A tyrosine on one helix of the RNAP delta factor from Erysipelotrichaceae is the landmark of this binding site. Around it lies a largely nonpolar patch, and farther along the chain comes an acidic tail dotted with leucine, isoleucine and methionine. Our binder is an 86-residue design with three helices. All structures and outcomes here are computed, and none comes from an experiment.

Target sequence: MKQPMIDVAYEVLKETNGDLVFIDLFNAVCERNELTESQKEDRIAQFYTDLSLDGRFVCMDNNSWDIKSRHRYEEVRKANLSDILIDDEMMMEE

Starting binder: NNKKKKEKKKEFLFILKFLFKAVKILLEMLKKDPTEEILIALQRLLINMKKEEKEHPEFVDEEIRRKFKEVVKEYRKIKRKYLKKQ

The predicted pose of the binder on its target:
């Protein structure tokens, strides 16, 4: 039985010398789990949400992802710090 | 030139398509179980979508703008309810 995609993502990042842009991480996971192109399209959105909610991962700039344990506490706080009220207001200004 | 621009637009639209789907997933999760963790994840996703829009403003049409405004409006509604329950 193949591993859950989120656990495969952890292994991919463990083997990588740095963060990966989301689409590269997703494609690597899909390759290991031998997903068809139809399955990729069906699962990419759920995979993104799973990644966003899993505590082992941190989102860096430009939608790049890495393992949280590789980063010092202050770097992780900064990367995950979203002062929701201020950024939310500026995001919608346009 | 035109082929290269079309390929970039196709990639841009594909990225936004799955990001909008991820937004819908997170909004449904918040309706069932409104937690701070999910709310923060949704905000980060919306910020990232805005960054994508700013990177390629030439590919952003009125439908994309309208859809984004709709999901942000729903996000703000849920955030307000969550903050009131604090």
């Amino acid at each position: 039985m193949k591993q859950p995609m989120i656990d495969v993502a952890y292994e991919v990042l463990k083997e990588t010398n740095g963060d990966l842009v989301f689409i590269d991480l997703f494609n690597a996971v899909c390759e290991r789990n031998e997903l068809t192109e139809s399955q990729k399209e069906d699962r990419i959105a759920q995979f993104y949400t799973d990644l966003s909610l899993d505590g082992r991962f941190v989102c860096m700039d430009n939608n790049s992802w890495d393992i949280k344990s590789r980063h010092r506490y202050e770097e992780v706080r900064k990367a995950n710090l979203s002062d929701i009220l201020i950024d939310d207001e500026m995001m919608m200004e346009e | 030139n035109n082929k290269k621009k079309k390929e970039k637009k196709k990639e841009f639209l594909f990225i936004l398509k799955f990001l909008f789907k991820a937004v819908k997933i997170l909004l449904e999760m918040l309706k069932k179980d409104p937690t701070e963790e999910i709310l923060i994840a949704l905000q980060r996703l919306l910020i990232n979508m805005k960054k994508e829009e700013k990177e390629h403003p030439e590919f952003v049409d009125e439908e994309i703008r309208r859809k984004f405004k709709e999901v942000v409006k729903e996000y703000r509604k849920i955030k307000r309810k969550y903050l009131k329950k604090q």

At the outset, binder helix 1 lies along the target from I44 to L53, passing that tyrosine, Y48, while helices 2 and 3 reach the tail. Each candidate makes two swaps in the binder and is compared with the baseline, the best design so far.

## Candidate 1: F18Y and N48R

Together, F18Y and N48R are expected to enhance affinity. On helix 1, Y18 keeps the old ring's packing against target F22, I44 and Y48 and adds a hydroxyl. On helix 2, N48 had a hydrogen bond to target Y48, whereas the longer arginine rests against N63. Binder R76 loses its bonds to target D88, so the contacts offer no obvious reason for the gain. Both swaps enter the baseline.

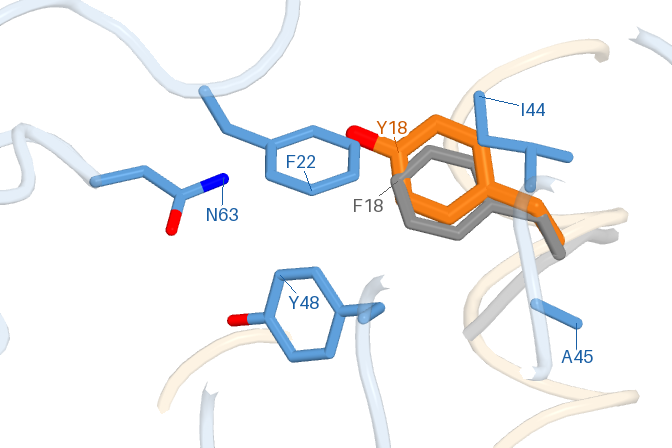
F18Y beside target F22, I44, Y48 and N63, with the old side chain in gray, the new one in orange and target residues in blue. These views use one predicted model apiece and draw its polar contacts as dashes; the discussion ignores those that don't recur across predictions.

## Candidate 2: F14M and K50R

The pairing of F14M with K50R is predicted to destabilize the complex. Binder F14 sits against target I44, but methionine only brushes I23. On helix 2, R50 makes firmer contact with target M91 than the lysine did. Losing the ring's packing plausibly outweighs that gain, and the baseline stands.

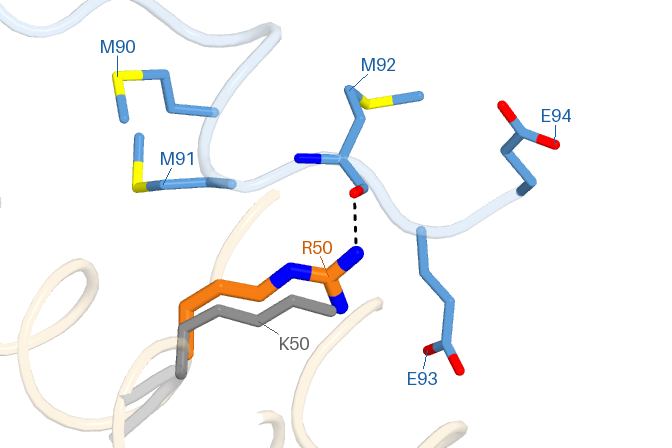
K50R near target M91, M92 and E93.

## Candidate 3: K54R and F68Y

K54R with F68Y is predicted to stabilize the complex. Neither original residue had a lasting contact with the target. Now R54 on helix 2 donates a hydrogen bond to the backbone of target E93 and forms a salt bridge with E94, a natural match for an acidic tail. Y68 on helix 3 grazes target M92, and binder K17 loses its salt bridge to E41. Both swaps carry forward, though their shares of the gain are unknown.

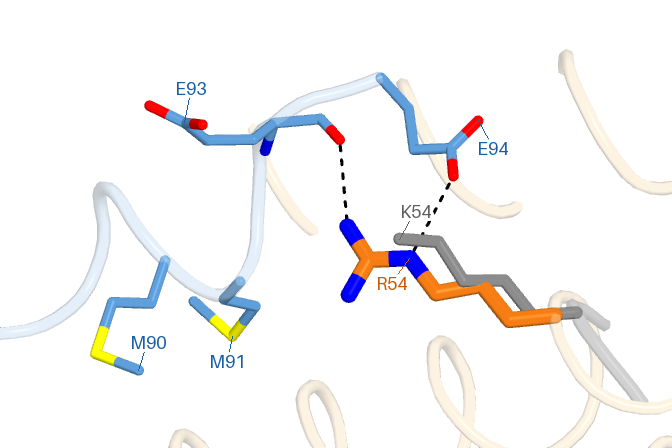
K54R alongside target E93 and E94.

## Candidate 4: F14T and Y18G

Combining F14T and Y18G is expected to reduce affinity sharply. In the baseline, Y18 covers target F22, I44 and Y48 and also hydrogen-bonds to N63. Glycine hardly reaches I44 and A45, and T14 meets E41 instead of I44. The binder shifts, pulling its I25 off target Q46 and T49. Removing both rings probably leaves the nonpolar patch poorly covered, and glycine also tends to weaken helices.

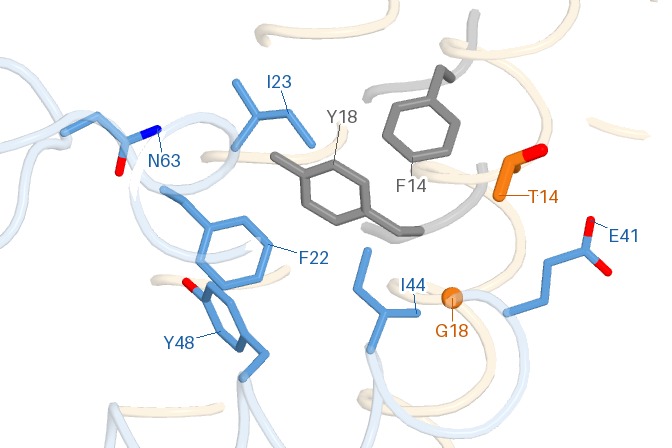
Y18G and F14T facing target F22, E41, I44 and Y48.

## Candidate 5: Q43K and R54K

With Q43K and R54K, predicted affinity is about unchanged. On helix 2, Q43 lay against target I84 and bonded to its backbone; lysine instead pairs with D88 and touches M91. K54 gives up the arginine's bonds to E93 and E94, while binder K17 regains target E41 and binder R44 bonds to N80. Gains and losses may cancel, and the baseline stays.

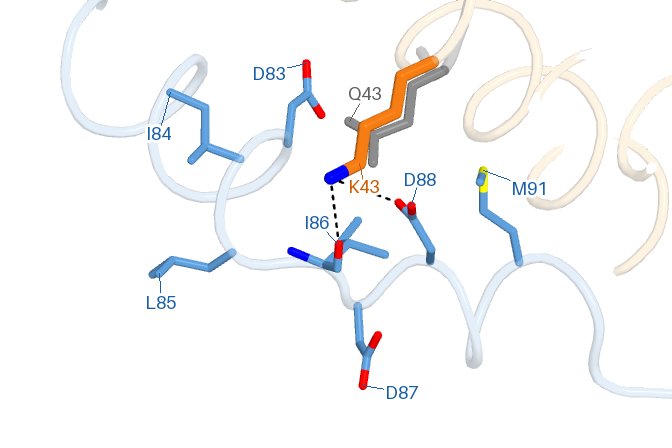
Q43K among target I84, D88 and M91.

## Candidate 6: R44Q and R54K

R44Q plus R54K leaves the predicted stability of the complex much the same. Binder R44 has no persistent partner in the baseline, and glutamine only skims target A79. K54 keeps just a faint touch on E93. The binder moves, bringing its I40 onto target A79 and N80 and restoring the K17 salt bridge. Apparently the arginine's bonds at position 54 can be replaced by contacts elsewhere. Neither swap is kept.

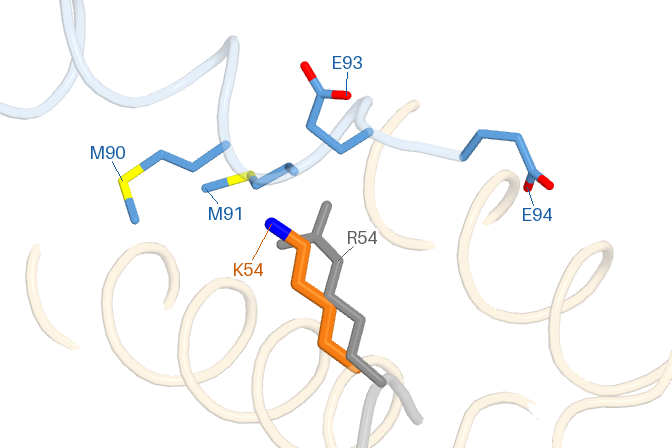
R54K near target E93 and E94.

## Candidate 7: Y18R and L39F

A large drop in affinity is expected from Y18R and L39F. No reliable bound arrangement emerges, so the new contacts are unknown. Binder L39 had only grazed target L85, whereas Y18 covered F22, I44 and Y48. Putting a charge on that nonpolar patch is a likely problem, although the bulkier F39 could contribute.

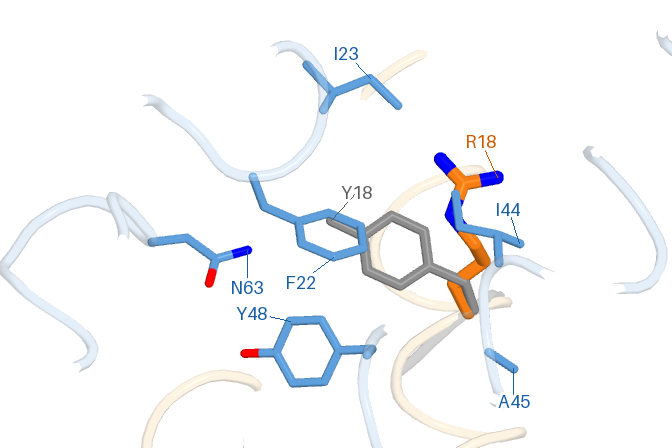
Y18R laid onto the earlier design's pose, near target F22, I44 and Y48.

## Candidate 8: L19K and I40V

L19K and I40V make little difference to predicted affinity. On helix 1, lysine lies against target Y48 as leucine did, presumably using its hydrocarbon stem. On helix 2, I40 contacted target L81 and L85, but the smaller valine just brushes S82 and I84. The binder resettles with its L39 on target I84 and its I47 on M90, which may compensate. The baseline holds.

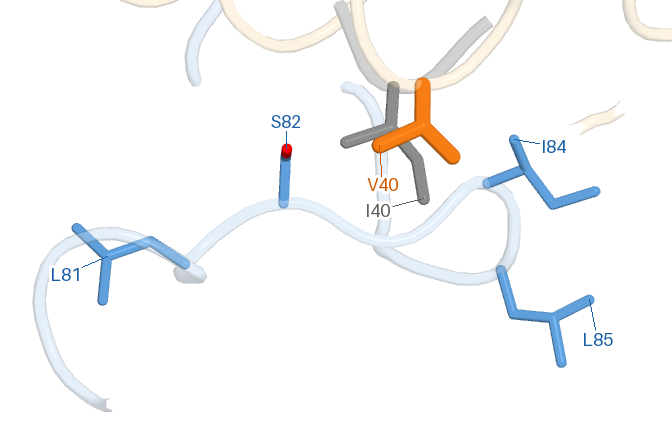
I40V near target L81, S82, I84 and L85.

## Candidate 9: K21M and R44W

Swapping in K21M and R44W is predicted to destabilize the complex. M21 on helix 1 meets target A45 just as lysine did. Tryptophan reaches target K78 and I84, where R44 had no firm contact, and binder K69 gains a salt bridge to E93. These added contacts do not explain the setback.

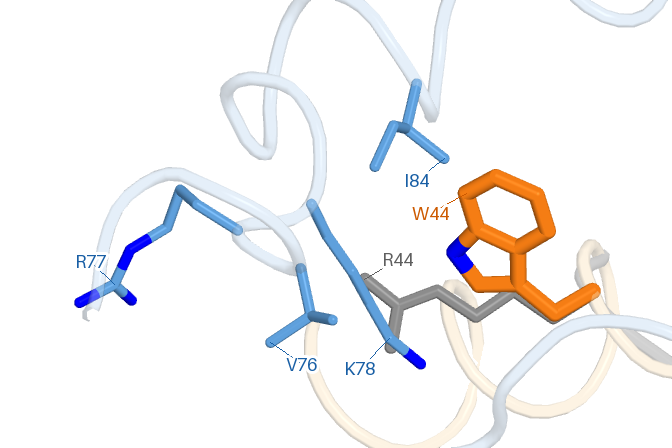
R44W beside target K78 and I84.

## Candidate 10: L19I and A22L

L19I together with A22L is predicted to destabilize the complex severely, and no dependable pose is found. In the baseline, binder L19 leans on target Y48, and A22 lightly touches A45, Y48 and T49. That alanine faces the target helix, so leucine may not fit, though isoleucine's branched shape at 19 could also matter.

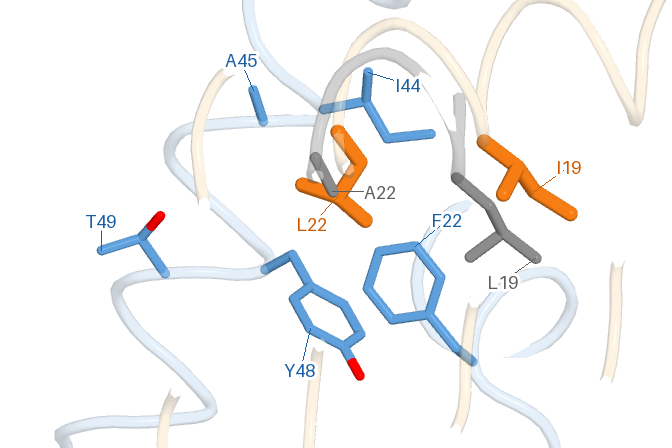
A22L and L19I opposite target A45, Y48 and T49.

## Candidate 11: A22Y and E37W

A22Y and E37W are expected to reduce affinity greatly, again leaving the binder's placement uncertain. Binder E37, on helix 2, had only a glancing contact with target L53, and its tryptophan may cause trouble of its own. Still, both candidates that enlarge A22 fare badly, suggesting little room beside target A45, Y48 and T49.

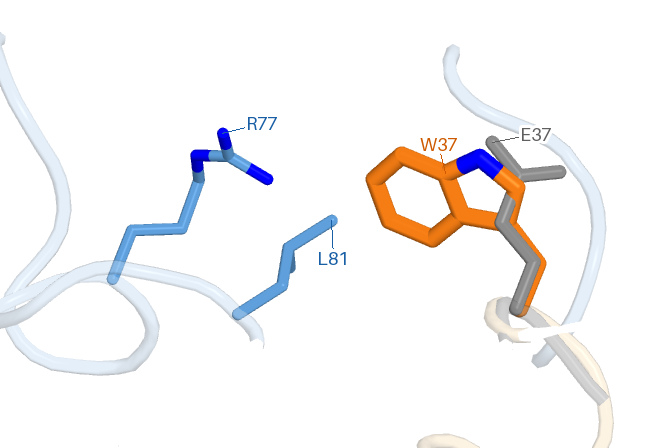
E37W laid onto the earlier design's pose, near target R77 and L81.

## Candidate 12: I47D and R54Y

Affinity is expected to fall with I47D and R54Y. Binder I47 rests on target M91; after a shift in pose, aspartate sits against L85 instead. Y54 loses the arginine's bonds to E93 and E94. Since lysine at 54 was tolerated, the likelier causes are the loss of nonpolar packing at 47 and a more negative surface facing an acidic tail.

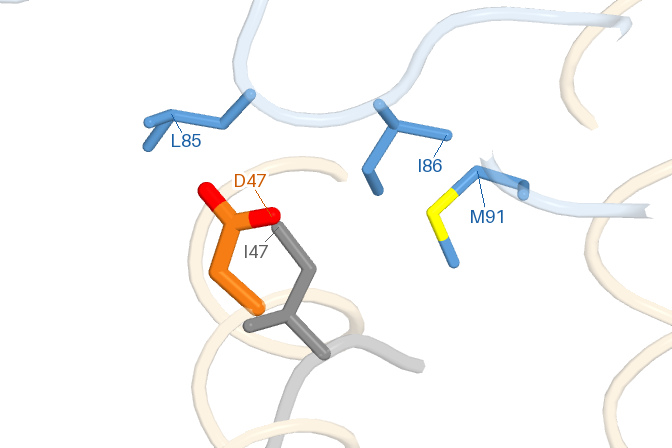
I47D near target L85 and M91.

## Candidate 13: I25Q and I40W

The complex is predicted to be far less stable with I25Q and I40W. Binder I25 spans target A45, Q46 and T49, while glutamine offers only a hydrogen bond to T49. W40 leaves target L81 and L85 for N80, and binder A41 loses L53. Both swaps trade nonpolar packing for polar contacts, which probably accounts for the decline.

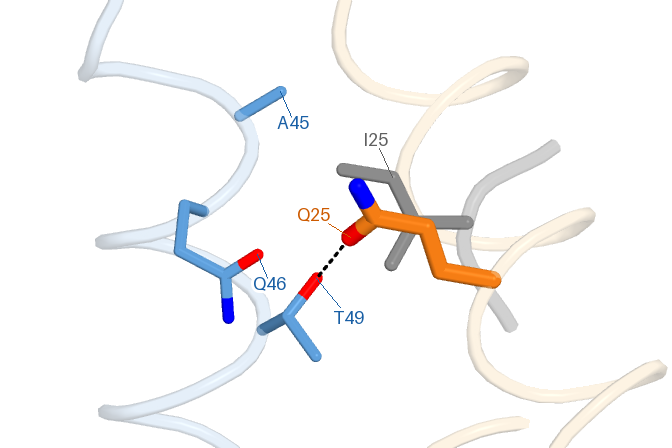
I25Q against target A45, Q46 and T49.

## Candidate 14: L19M and I40V

Predicted stability holds roughly level with L19M and I40V. Methionine only skims target Y48, which leucine contacted firmly, and V40 trades L81 and L85 for a light touch on I84. As the binder shifts, its R48 hydrogen-bonds to target Y48, its Q43 bonds to the D83 backbone, and its E36 meets I84. These may offset the looser packing, and the baseline is unchanged.

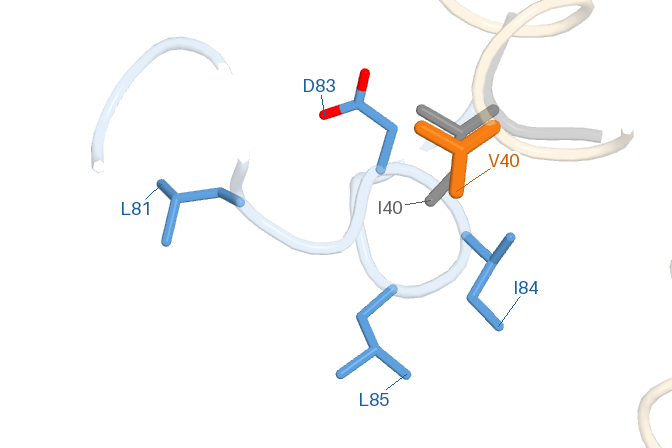
I40V near target L81, I84 and L85.

## Candidate 15: E36R and R44F

E36R and R44F, both on helix 2, are expected to reduce affinity substantially. E36 lay against target L85, whereas arginine lies against L81. F44 reaches target K78, which R44 did not. The contacts leave so large a loss unexplained, although both candidates with an aromatic ring at 44 do poorly.

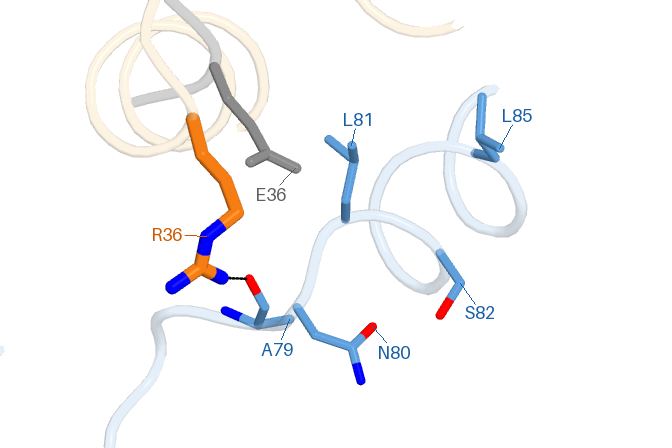
E36R near target L81 and L85.

## Candidate 16: Q43I and R48K

Q43I and R48K are predicted to stabilize the complex. I43 gives up glutamine's backbone hydrogen bond but stays against target I84, a good nonpolar match. Where R48 rested on target N62 and N63, lysine lies along Y48 and hydrogen-bonds to N63, which binder Y18 releases. Binder E36 and L39 engage target L81, and K17 recovers its salt bridge to E41. Either swap could drive the gain, and both are kept.

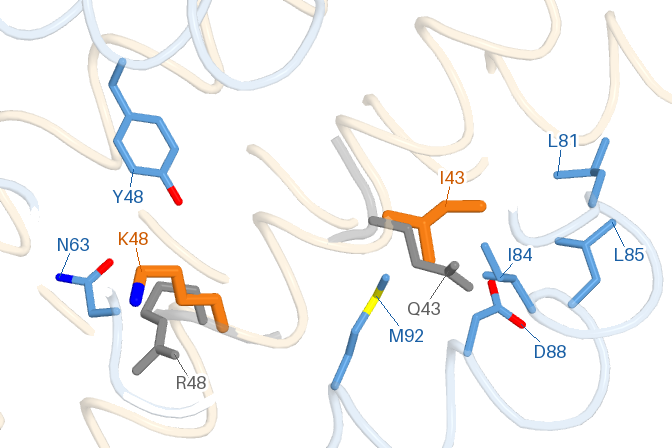
Q43I and R48K with target Y48, N63 and I84.

## What the target wants

Candidate 16 is the best design overall, with a confidently modelled interface and much higher expected affinity than the start. It carries F18Y, Q43I, N48K, K54R and F68Y.

Final binder: NNKKKKEKKKEFLFILKYLFKAVKILLEMLKKDPTEEILIALIRLLIKMKKEEREHPEFVDEEIRRKYKEVVKEYRKIKRKYLKKQ

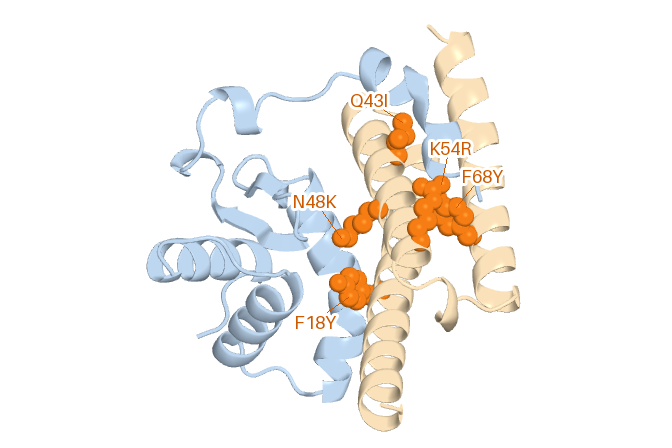
The final complex, with the target in pale blue, the binder in pale orange and side chains that differ from the start as orange spheres.

On binder helix 1, the predictions favor aromatic rings at 14 and 18 over the patch formed by target F22, I44 and Y48, a small residue at 22, and nonpolar packing at 25 against A45 and T49. Position 19 is more forgiving, accepting leucine, lysine or methionine. From helix 2, lysine at 48 suits target Y48 and N63.

Along the tail, they favor aliphatic side chains at binder 40, 43 and 47, against target L81, I84, M91 and M92. Basic residues complement the tail's polar groups: binder R76 and K79 pair with target E89, K79 also with D88, and R54 bonds to the backbone, though lysine was tolerated there.

Because swaps came in pairs, the warnings are inferences. The predictions argue against removing the rings at binder 14 and 18, enlarging 22, making 25 polar or 47 acidic, and placing bulky aromatics at 40 or 44.